# Computational notebook: antibody Fv designs against a DUF7508 domain-containing protein

The target was the DUF7508 domain-containing protein from Thermococcaceae, possibly one domain of a longer chain.

Target sequence: MEGLKTTIAKGWFKFTKEDIFREAVNLYGVYELISGNGEILYVGVGNLRDELLTHLPSGSDPIMGASYFRYEVTENIDEAEKRQKALLDGYSKKHGELPRFNRKIRKRKS

Starting antibody Fv, heavy chain (HC) and light chain (LC), each numbered sequentially from its first residue: VH: EVQLQQSGPELVKPGASVKMSCKASGYEIEFYVTHWVKQKPGQGLEWIGYILLALGTIKYNEKFKGKATLTSDKSSSTAYMELSSLASEDSAVYYCARKLGTIGFGYWGQGTLVTVSA VL: NIMMTQSPSSLAVSAGEKVTMSCKSSQSLLDFEEGKDALAWYQQKPGQSPKLLIYWASNRLSGVPDRFTGSGSGTDFTLTISSVQAEDLAVYYCHQNLNGHTFGGGTKLEIK

Predicted starting complex, target first:
């Protein structure tokens, strides 16, 4: 887990319906949402495209203020959850807290 | 307002254990890292470790593995530290602390004095 | 492990004098993601908990008087009090948060 500070290799994509459909795949994985000023707002897991769509303002679980996303594909949900924990541990080590939107129970769709 | 309230002083005998508390108010302890720091009388500060309940993450300074045990309870909004096999070198003030953003320990408890006497 | 060394261990000055104290780390404290040194300074008055004064080597926390100035980079850091006041009687600690947490041994400031 140590040294996995920013392990998602892909660059940031705009958090829009169009870019989600263009850039995200509907495979298992871990994803990050950030604000326009660079704050990581949420780290999530699931079927990537489906999950990202739920977080749009029009979605079933909106994360307001998110401007960009990135993701990493995993072989299954268990690996996605391991990656999520690693990313959240790295964030918490630095910030002393979970990302803003990880500080509450969220409905799971995947 | 963020506040950390620690349990009162402890006078204990060598070989005993002590469990102290750090009650958090103004935030949900489950989602924040709680740090613990030792200060022997007239001496400096030593980092003991931290706990993050939401992820089940506990980290210890190697020097304190086996000496300190960190736990946290969501329902009471309280973090705990237990010190085992107490000896004279364990006599100190123990602080709980929380980071202020990425910058440093901005929130401190008032400290719990532990005195180990024969 | 990152070691932190403070000097002097103690000093005594008259009110109004300038004070400078040193903190040195065994390796660079530069956080490459932040582009800043992961170094903080704390003030601990007698009978009190430590109080954060300076973060990222040179930024004063809100409410800290501007007579307190942090400077330095890499491995060498300095806390300066431009005109010491009676309420500045304290022990001052540096602290690294780049890899784990290490405090310096402290510098005790006494006011004559």
């Amino acid at each position: 887990m140590e040294g996995l500070k920013t392990t998602i290799a892909k660059g940031w994509f705009k958090f829009t319906k169009e870019d989600i459909f263009r850039e995200a795949v509907n495979l298992y994985g871990v994803y990050e949402l950030i604000s326009g000023n660079g704050e990581i707002l949420y780290v999530g897991v699931g079927n990537l495209r489906d999950e990202l769509l739920t977080h749009l303002p029009s979605g079933s679980d909106p994360i307001m203020g998110a401007s960009y996303f990135r993701y990493e594909v995993t072989e299954n949900i268990d690996e996605a959850e391991k990656r999520q924990k690693a990313l959240l541990d790295g964030y918490s080590k630095k910030h002393g807290e979970l990302p803003r939107f990880n500080r509450k129970i969220r409905k799971r769709k995947s | 307002e963020v506040q950390l309230q620690q349990s009162g002083p402890e006078l204990v005998k060598p070989g005993a254990s002590v469990k102290m508390s750090c009650k958090a108010s103004g935030y949900e302890i489950e989602f924040y890292v709680t740090h613990w720091v030792k200060q022997k009388p007239g001496q400096g500060l030593e980092w003991i470790g931290y706990i993050l309940l939401a992820l089940g993450t506990i980290k210890y300074n190697e020097k304190f593995k086996g000496k300190a045990t960190l736990t946290s309870d969501k329902s009471s909004s309280t973090a705990y530290m237990e010190l085992s096999s107490l000896a004279s070198e364990d006599s100190a003030v123990y602080y709980c602390a929380r980071k202020l953003g990425t910058i440093g320990f901005g929130y401190w408890g008032q400290g719990t004095l532990v005195t180990v006497s024969a | 492990n990152i070691m932190m060394t403070q000097s002097p261990s103690s000093l005594a000055v008259s009110a109004g004098e300038k004070v400078t104290m040193s903190c040195k780390s065994s390796q660079s404290l530069l956080d490459f993601e932040e582009g800043k040194d992961a170094l903080a300074w704390y003030q601990q008055k007698p009978g009190q908990s430590p109080k954060l004064l300076i973060y990222w080597a040179s930024n004063r926390l809100s409410g800290v008087p501007d007579r307190f100035t942090g400077s330095g980079s890499g491995t060498d850091f300095t806390l300066t009090i431009s005109s010491v006041q009676a309420e500045d009687l304290a022990v001052y600690y540096c602290h690294q948060n780049l890899n784990g947490h290490t405090f310096g041994g402290g510098t005790k400031l006494e006011i004559k």

Every structure and outcome below was computed by a structure prediction model; none has been tested at the bench.

## HC Tyr32 to Trp

Per the model, HC Tyr32 to Trp, in CDR-H1, probably impaired recognition of the target, and by a large margin. In the starting design, which served as the reference, Tyr32 lay against target Glu97 and Arg103 and hydrogen-bonded to Arg103. With Trp, the model no longer placed the binder on the target with any confidence, so no replacement contacts could be read. Trp is aromatic too, but bulkier and without the phenol hydroxyl; either difference may have mattered. The reference was unchanged.

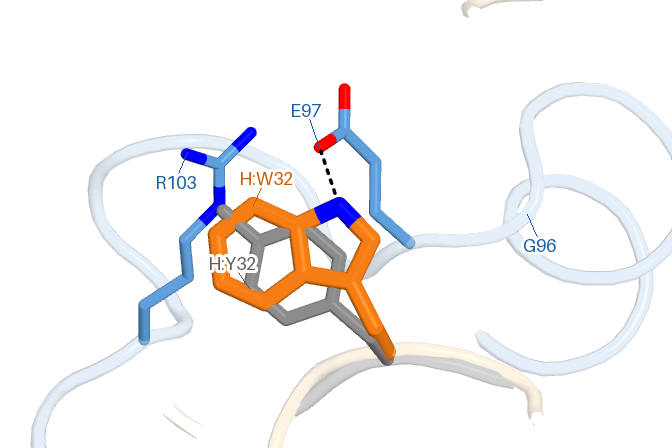
Close-up of HC Tyr32 to Trp with target Gly96, Glu97 and Arg103; the old side chain is gray, the new one orange and the target's residues blue. Only one of the repeated predictions is pictured each time, with dashes for its possible hydrogen bonds; the discussion ignores those that don't recur across predictions.

## HC Tyr50 to Gly

Judged against the running best, HC Tyr50 to Gly, in CDR-H2, conferred much diminished predicted binding to the target. Tyr50 had made only a marginal contact with target Lys93, and the Gly variant gave no dependable complex to compare. Gly removed the whole side chain, yet so slight a contact does not explain so large a loss. Tyr50 may have mattered in some way that the contacts did not show. The starting design remained the reference.

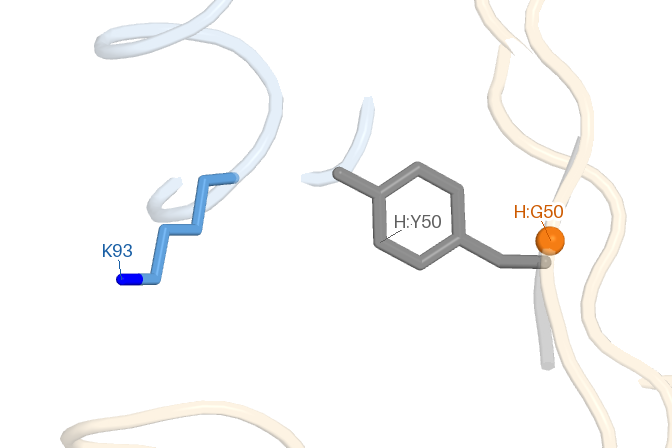
Close-up of HC Tyr50 to Gly with target Lys93.

## HC Gly101 to Leu

Computationally, the binder carrying HC Gly101 to Leu, in CDR-H3, bound comparably to the running best. Gly101 had sat at the fringe of the interface, only just reaching target Lys94 and His95, and Leu101 did the same. The larger hydrophobic side chain therefore seemed to be tolerated without finding anything new to grip. That is plausible beside a lysine and a histidine, which offer little greasy surface. With no gain predicted, the mutation was not carried forward.

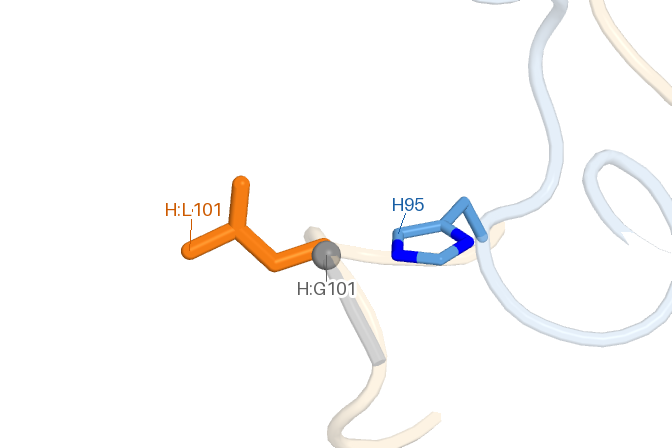
Close-up of HC Gly101 to Leu with target His95.

## HC Phe31 to Gln

According to the structural model, HC Phe31 to Gln, in CDR-H1, strongly decreased binding to the target. In the reference, the Phe31 side chain rested on target Arg103, while its backbone formed a hydrogen bond with the backbone of target Leu98. Once Gln was in place, no trustworthy arrangement at the site was predicted. Gln is polar and lacks the aromatic ring, so it was probably a poor substitute for the packing against Arg103. The design was set aside.

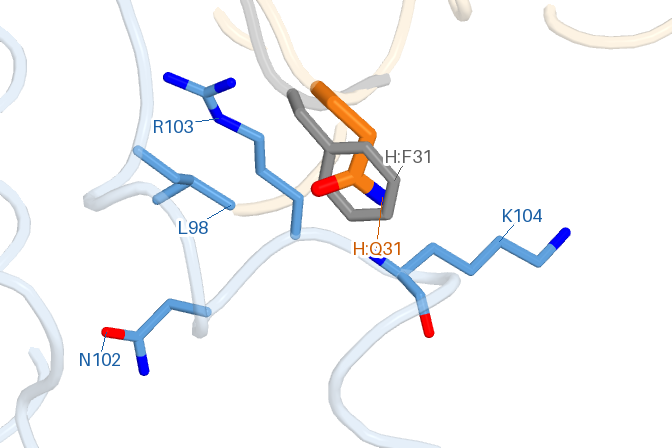
Close-up of HC Phe31 to Gln with target Leu98, Asn102, Arg103 and Lys104.

## HC Tyr50 to Phe

Following HC Tyr50 to Phe, the predicted binder–target complex showed severely impaired binding. This was a second visit to the CDR-H2 position that only grazed target Lys93, and a much gentler mutation than Gly: the ring stayed and only the hydroxyl went. Even so, confidence in the complex was lost. The comparison suggests that the hydroxyl was important, although the contacts seen with the target gave it no clear role. The reference still carried Tyr50.

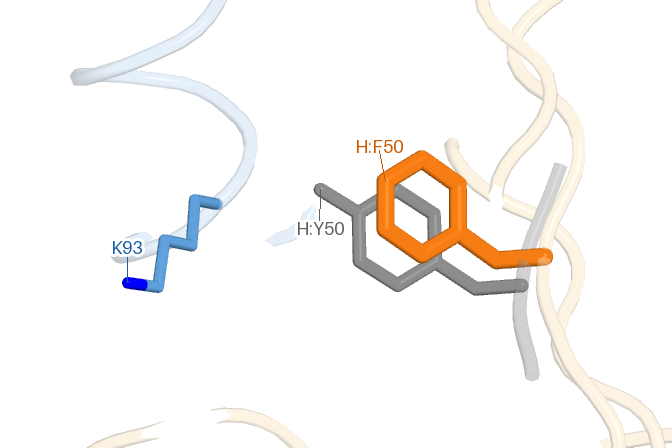
Close-up of HC Tyr50 to Phe with target Lys93.

## HC Leu55 to Phe

Mutant HC Leu55 to Phe, in CDR-H2; the predicted target binding greatly diminished. Leu55 had been packed among target Leu88, Asp89 and Leu98, a largely hydrophobic contact with an acidic residue at its side. The Phe variant yielded no reliable placement on the target. Since Phe is also hydrophobic, greasiness alone was evidently not enough in the model; the larger, flat ring may have fitted less well than the compact Leu. Leu55 was retained.

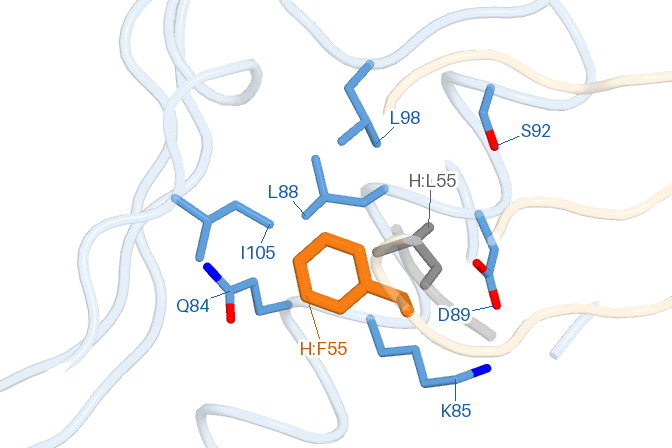
Close-up of HC Leu55 to Phe with target Gln84, Lys85, Leu88, Asp89, Ser92, Leu98 and Ile105.

## LC Glu34 to Trp

Per the model, LC Glu34 to Trp, in CDR-L1, probably impaired recognition of the target to a large degree. Glu34 had formed a salt bridge with target Lys94 and also packed along it, next to LC Asp31 and Glu33, which paired with the same lysine. The Trp variant could not be positioned with confidence. Trp is neutral and bulky, so it could not replace the lost negative charge, a likely reason for the drop. The reference stayed as it was.

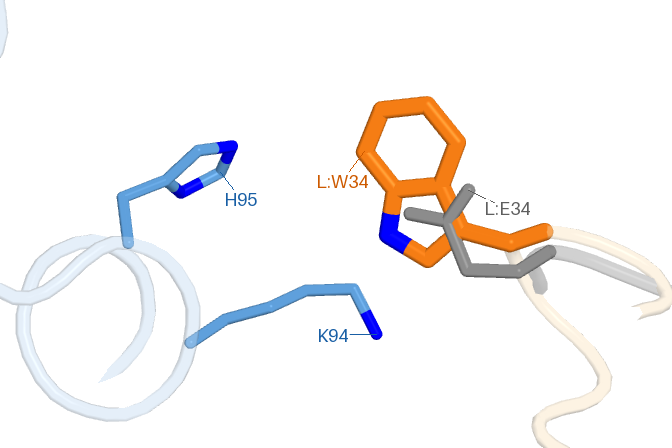
Close-up of LC Glu34 to Trp with target Lys94 and His95.

## HC Thr57 to Arg with LC Glu34 to Trp

Judged against the running best, HC Thr57 to Arg together with LC Glu34 to Trp conferred far weaker predicted binding to the target. Thr57, in CDR-H2, had hydrogen-bonded to target Asp89, while Glu34 had held target Lys94 through its charge. Neither new side chain could be assigned a credible contact. Glu34 to Trp had already brought a large predicted loss by itself, so this pair said little about Arg57. An arginine might have attracted Asp89, but it would also have carried positive charge towards nearby target Lys85. Neither mutation was kept.

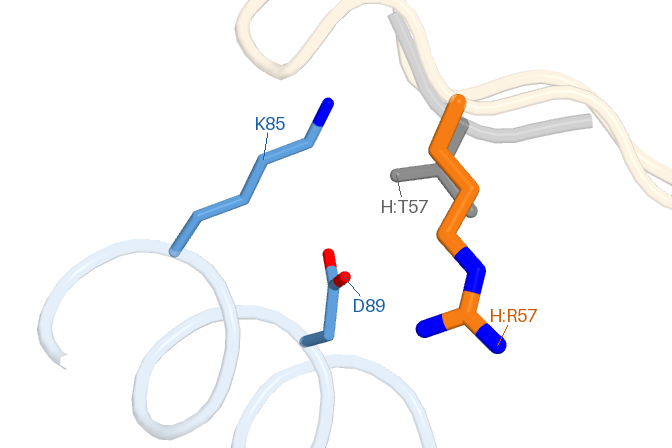
Close-up of HC Thr57 to Arg with target Lys85 and Asp89.

## HC Tyr32 to Phe with HC Leu55 to His

Computationally, the binder carrying HC Tyr32 to Phe and HC Leu55 to His bound very unfavorably compared with the running best. The first mutation removed the hydroxyl from the CDR-H1 residue beside target Glu97 and Arg103. The second put a polar ring where Leu55 had packed against target Leu88, Asp89 and Leu98. The predicted complex was too uncertain to show what either newcomer did. His was probably less suited than Leu to the two target leucines, but the design did not separate its effect from that of Phe32. Both original residues remained in the reference.

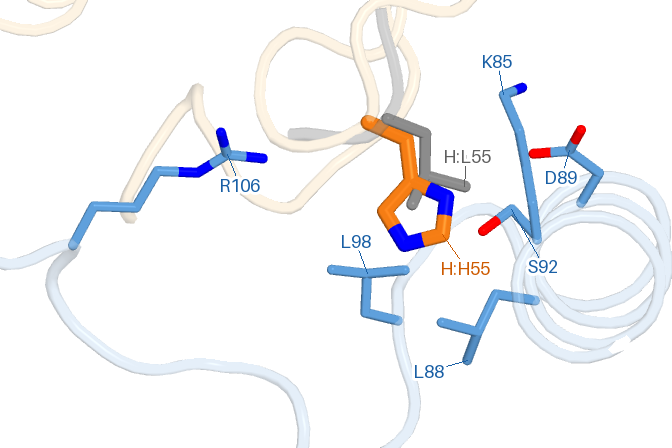
Close-up of HC Leu55 to His with target Lys85, Leu88, Asp89, Ser92, Leu98 and Arg106.

## HC Tyr32 to Pro

According to the structural model, HC Tyr32 to Pro sharply decreased binding to the target. The reference Tyr32 packed against target Glu97 and Arg103 and shared a hydrogen bond with Arg103. Pro left no confident complex in which to look for substitutes. It has neither an aromatic ring nor a polar side-chain group, so it probably could not reproduce either interaction. The reference went forward with Tyr32 in place.

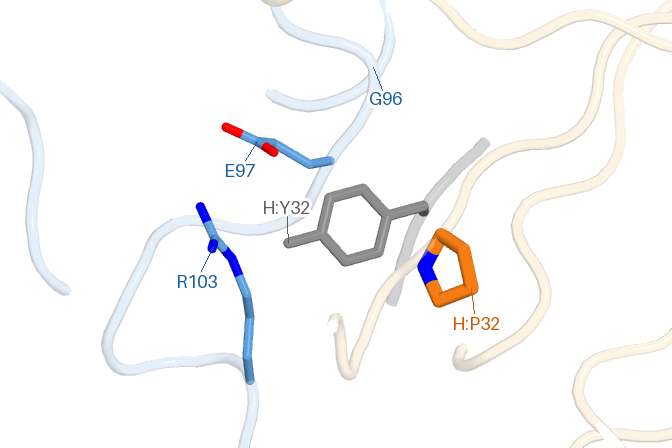
Close-up of HC Tyr32 to Pro, the variant laid onto the earlier design's pose, with target Gly96, Glu97 and Arg103.

## HC Tyr50 to His with HC Leu55 to Met

Following HC Tyr50 to His and HC Leu55 to Met, the predicted binder–target complex showed heavily impaired binding. Both positions lie in CDR-H2: Tyr50 at the margin near target Lys93, Leu55 well packed against target Leu88, Asp89 and Leu98. The model offered no firm placement for the double mutant. Met is hydrophobic like Leu but more flexible, and His differs from Tyr in size and polarity. Either change, or both, could have been responsible, and this design could not tell them apart. The reference was unaltered.

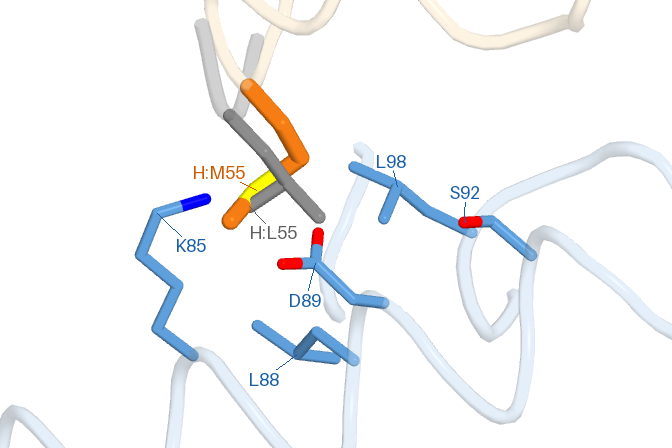
Close-up of HC Leu55 to Met with target Lys85, Leu88, Asp89, Ser92 and Leu98.

## HC Phe31 to Ile

Mutant HC Phe31 to Ile; the predicted target binding diminished drastically. Phe31 had packed on target Arg103, with a backbone-to-backbone hydrogen bond to target Leu98. Ile kept the hydrophobic character that Gln had lacked, yet the complex again became unreliable. What Gln and Ile have in common is the absence of an aromatic ring, so the ring was probably what suited Arg103. Phe31 stayed.

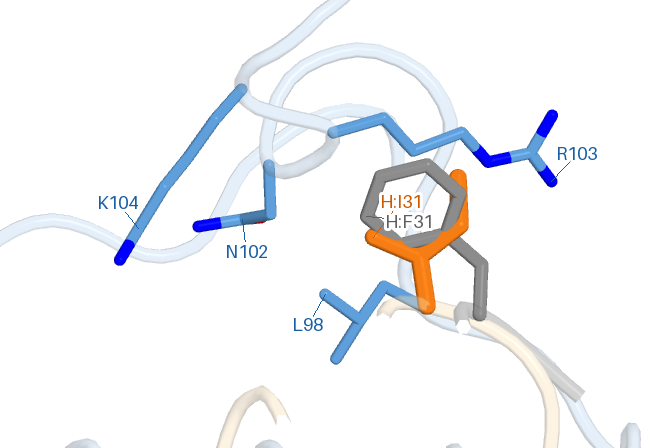
Close-up of HC Phe31 to Ile with target Leu98, Asn102, Arg103 and Lys104.

## HC Ile103 to Lys with LC Glu34 to Asp

Per the model, HC Ile103 to Lys combined with LC Glu34 to Asp probably enhanced recognition of the target, and by a large margin. Asp34 kept the salt bridge with target Lys94, although the packing seen with Glu34 was no longer present. Unlike Trp, Asp preserved the negative charge, which fits its being accepted here. HC residue 103, in CDR-H3, had no steady contact with the target either as Ile or as Lys. The contacts therefore did not explain the size of the gain, and the credit could not be divided between the two mutations. This double mutant became the new reference.

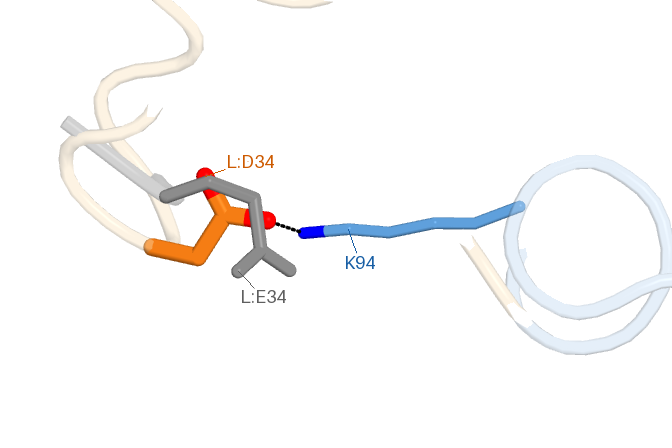
Close-up of LC Glu34 to Asp with target Lys94.

## LC Asn97 to Gln

Judged against the running best, now carrying HC Lys103 and LC Asp34, LC Asn97 to Gln conferred no real change in predicted binding to the target. Asn97, in CDR-L3, had no steady contact with the target, and neither did Gln97. The two side chains share the same amide group, Gln being slightly longer, and the extra length evidently reached nothing useful. A neutral result was consistent with a position away from the contact surface. The mutation was not adopted.

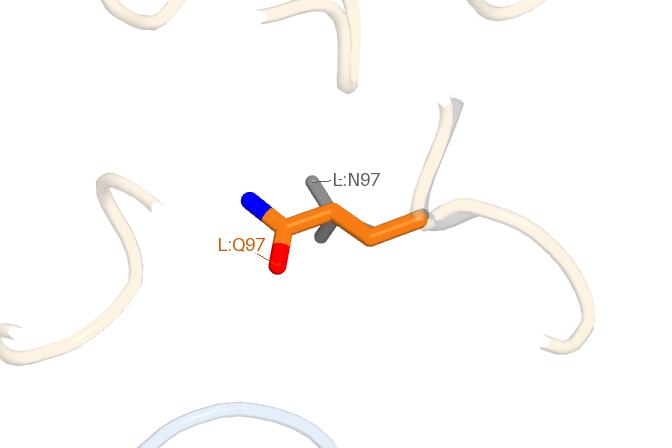
Close-up of LC Asn97 to Gln; no target residue is close enough to be drawn.

## HC Leu52 to Ile

Computationally, the binder carrying HC Leu52 to Ile, in CDR-H2, bound favorably compared with the running best, a clear improvement. Leu52 had made only light contact with target Ser92 and Leu98, whereas Ile52 packed properly against Leu98. Nearby, HC Thr57 also gained packing on target Asp89. Leu and Ile are similar in size and hydrophobicity, so the benefit probably came from a better fit of the branched side chain. The mutation was carried forward, and the reference now held HC Ile52, HC Lys103 and LC Asp34.

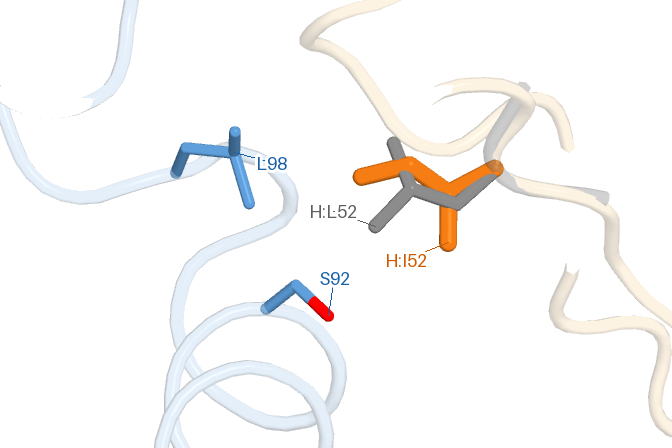
Close-up of HC Leu52 to Ile with target Ser92 and Leu98.

## The best design overall

The HC Leu52 to Ile design finished as the overall best, with predicted binding far better than that of the starting antibody.

Final sequence, HC and LC: VH: EVQLQQSGPELVKPGASVKMSCKASGYEIEFYVTHWVKQKPGQGLEWIGYIILALGTIKYNEKFKGKATLTSDKSSSTAYMELSSLASEDSAVYYCARKLGTKGFGYWGQGTLVTVSA VL: NIMMTQSPSSLAVSAGEKVTMSCKSSQSLLDFEDGKDALAWYQQKPGQSPKLLIYWASNRLSGVPDRFTGSGSGTDFTLTISSVQAEDLAVYYCHQNLNGHTFGGGTKLEIK

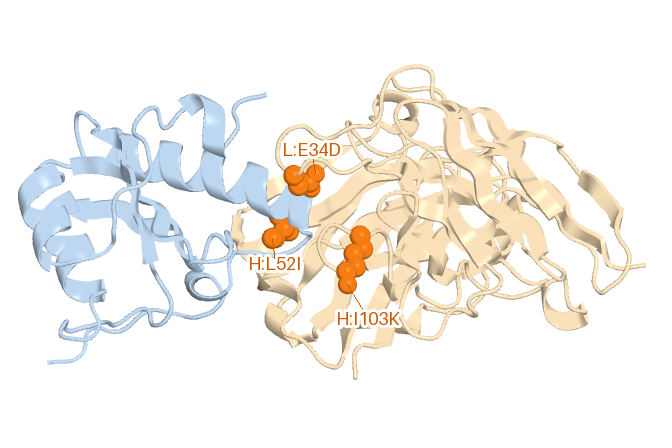
The whole final complex, target pale blue and binder pale orange, with the side chains that differ from the start shown as orange spheres.

## What this target wants from a binder

The predictions favored a negatively charged CDR-L1 facing target Lys94. In the final model, LC Asp31, Glu33 and Asp34 all formed salt bridges with that lysine. At LC position 34, Asp appeared in a much improved design, though alongside another mutation, while Trp was strongly disfavored. An acid there looks the safer choice, and a bulky neutral residue is best avoided.

In CDR-H1, the predictions favored keeping Phe31 and Tyr32 near target Arg103. Neither polar Gln nor aliphatic Ile stood in for Phe31. At position 32, Trp and Pro each brought a large predicted loss alone, and Phe did so in a pair that leaves its own effect open.

CDR-H2 called for compact hydrophobic side chains against target Leu98: Ile at position 52 and Leu at position 55, the latter also reaching Leu88. Phe was strongly disfavored at position 55; His and Met appeared only in pairs that fared badly, so the case against them is weaker. Thr57 is worth keeping for its hydrogen bond to target Asp89, although Arg was never tested there alone. Tyr50 also seems best left alone, hydroxyl included, even though its contacts do not show why.

In CDR-H3, Lys99 hydrogen-bonded to the backbone of target Lys94, and Thr102 packed on Lys94 and His95; neither was varied. Changes at HC Gly101 and LC Asn97 made little predicted difference, so those positions offer freedom rather than an obvious route to stronger binding. HC Lys103 belongs to the best design, but its own contribution remains unresolved.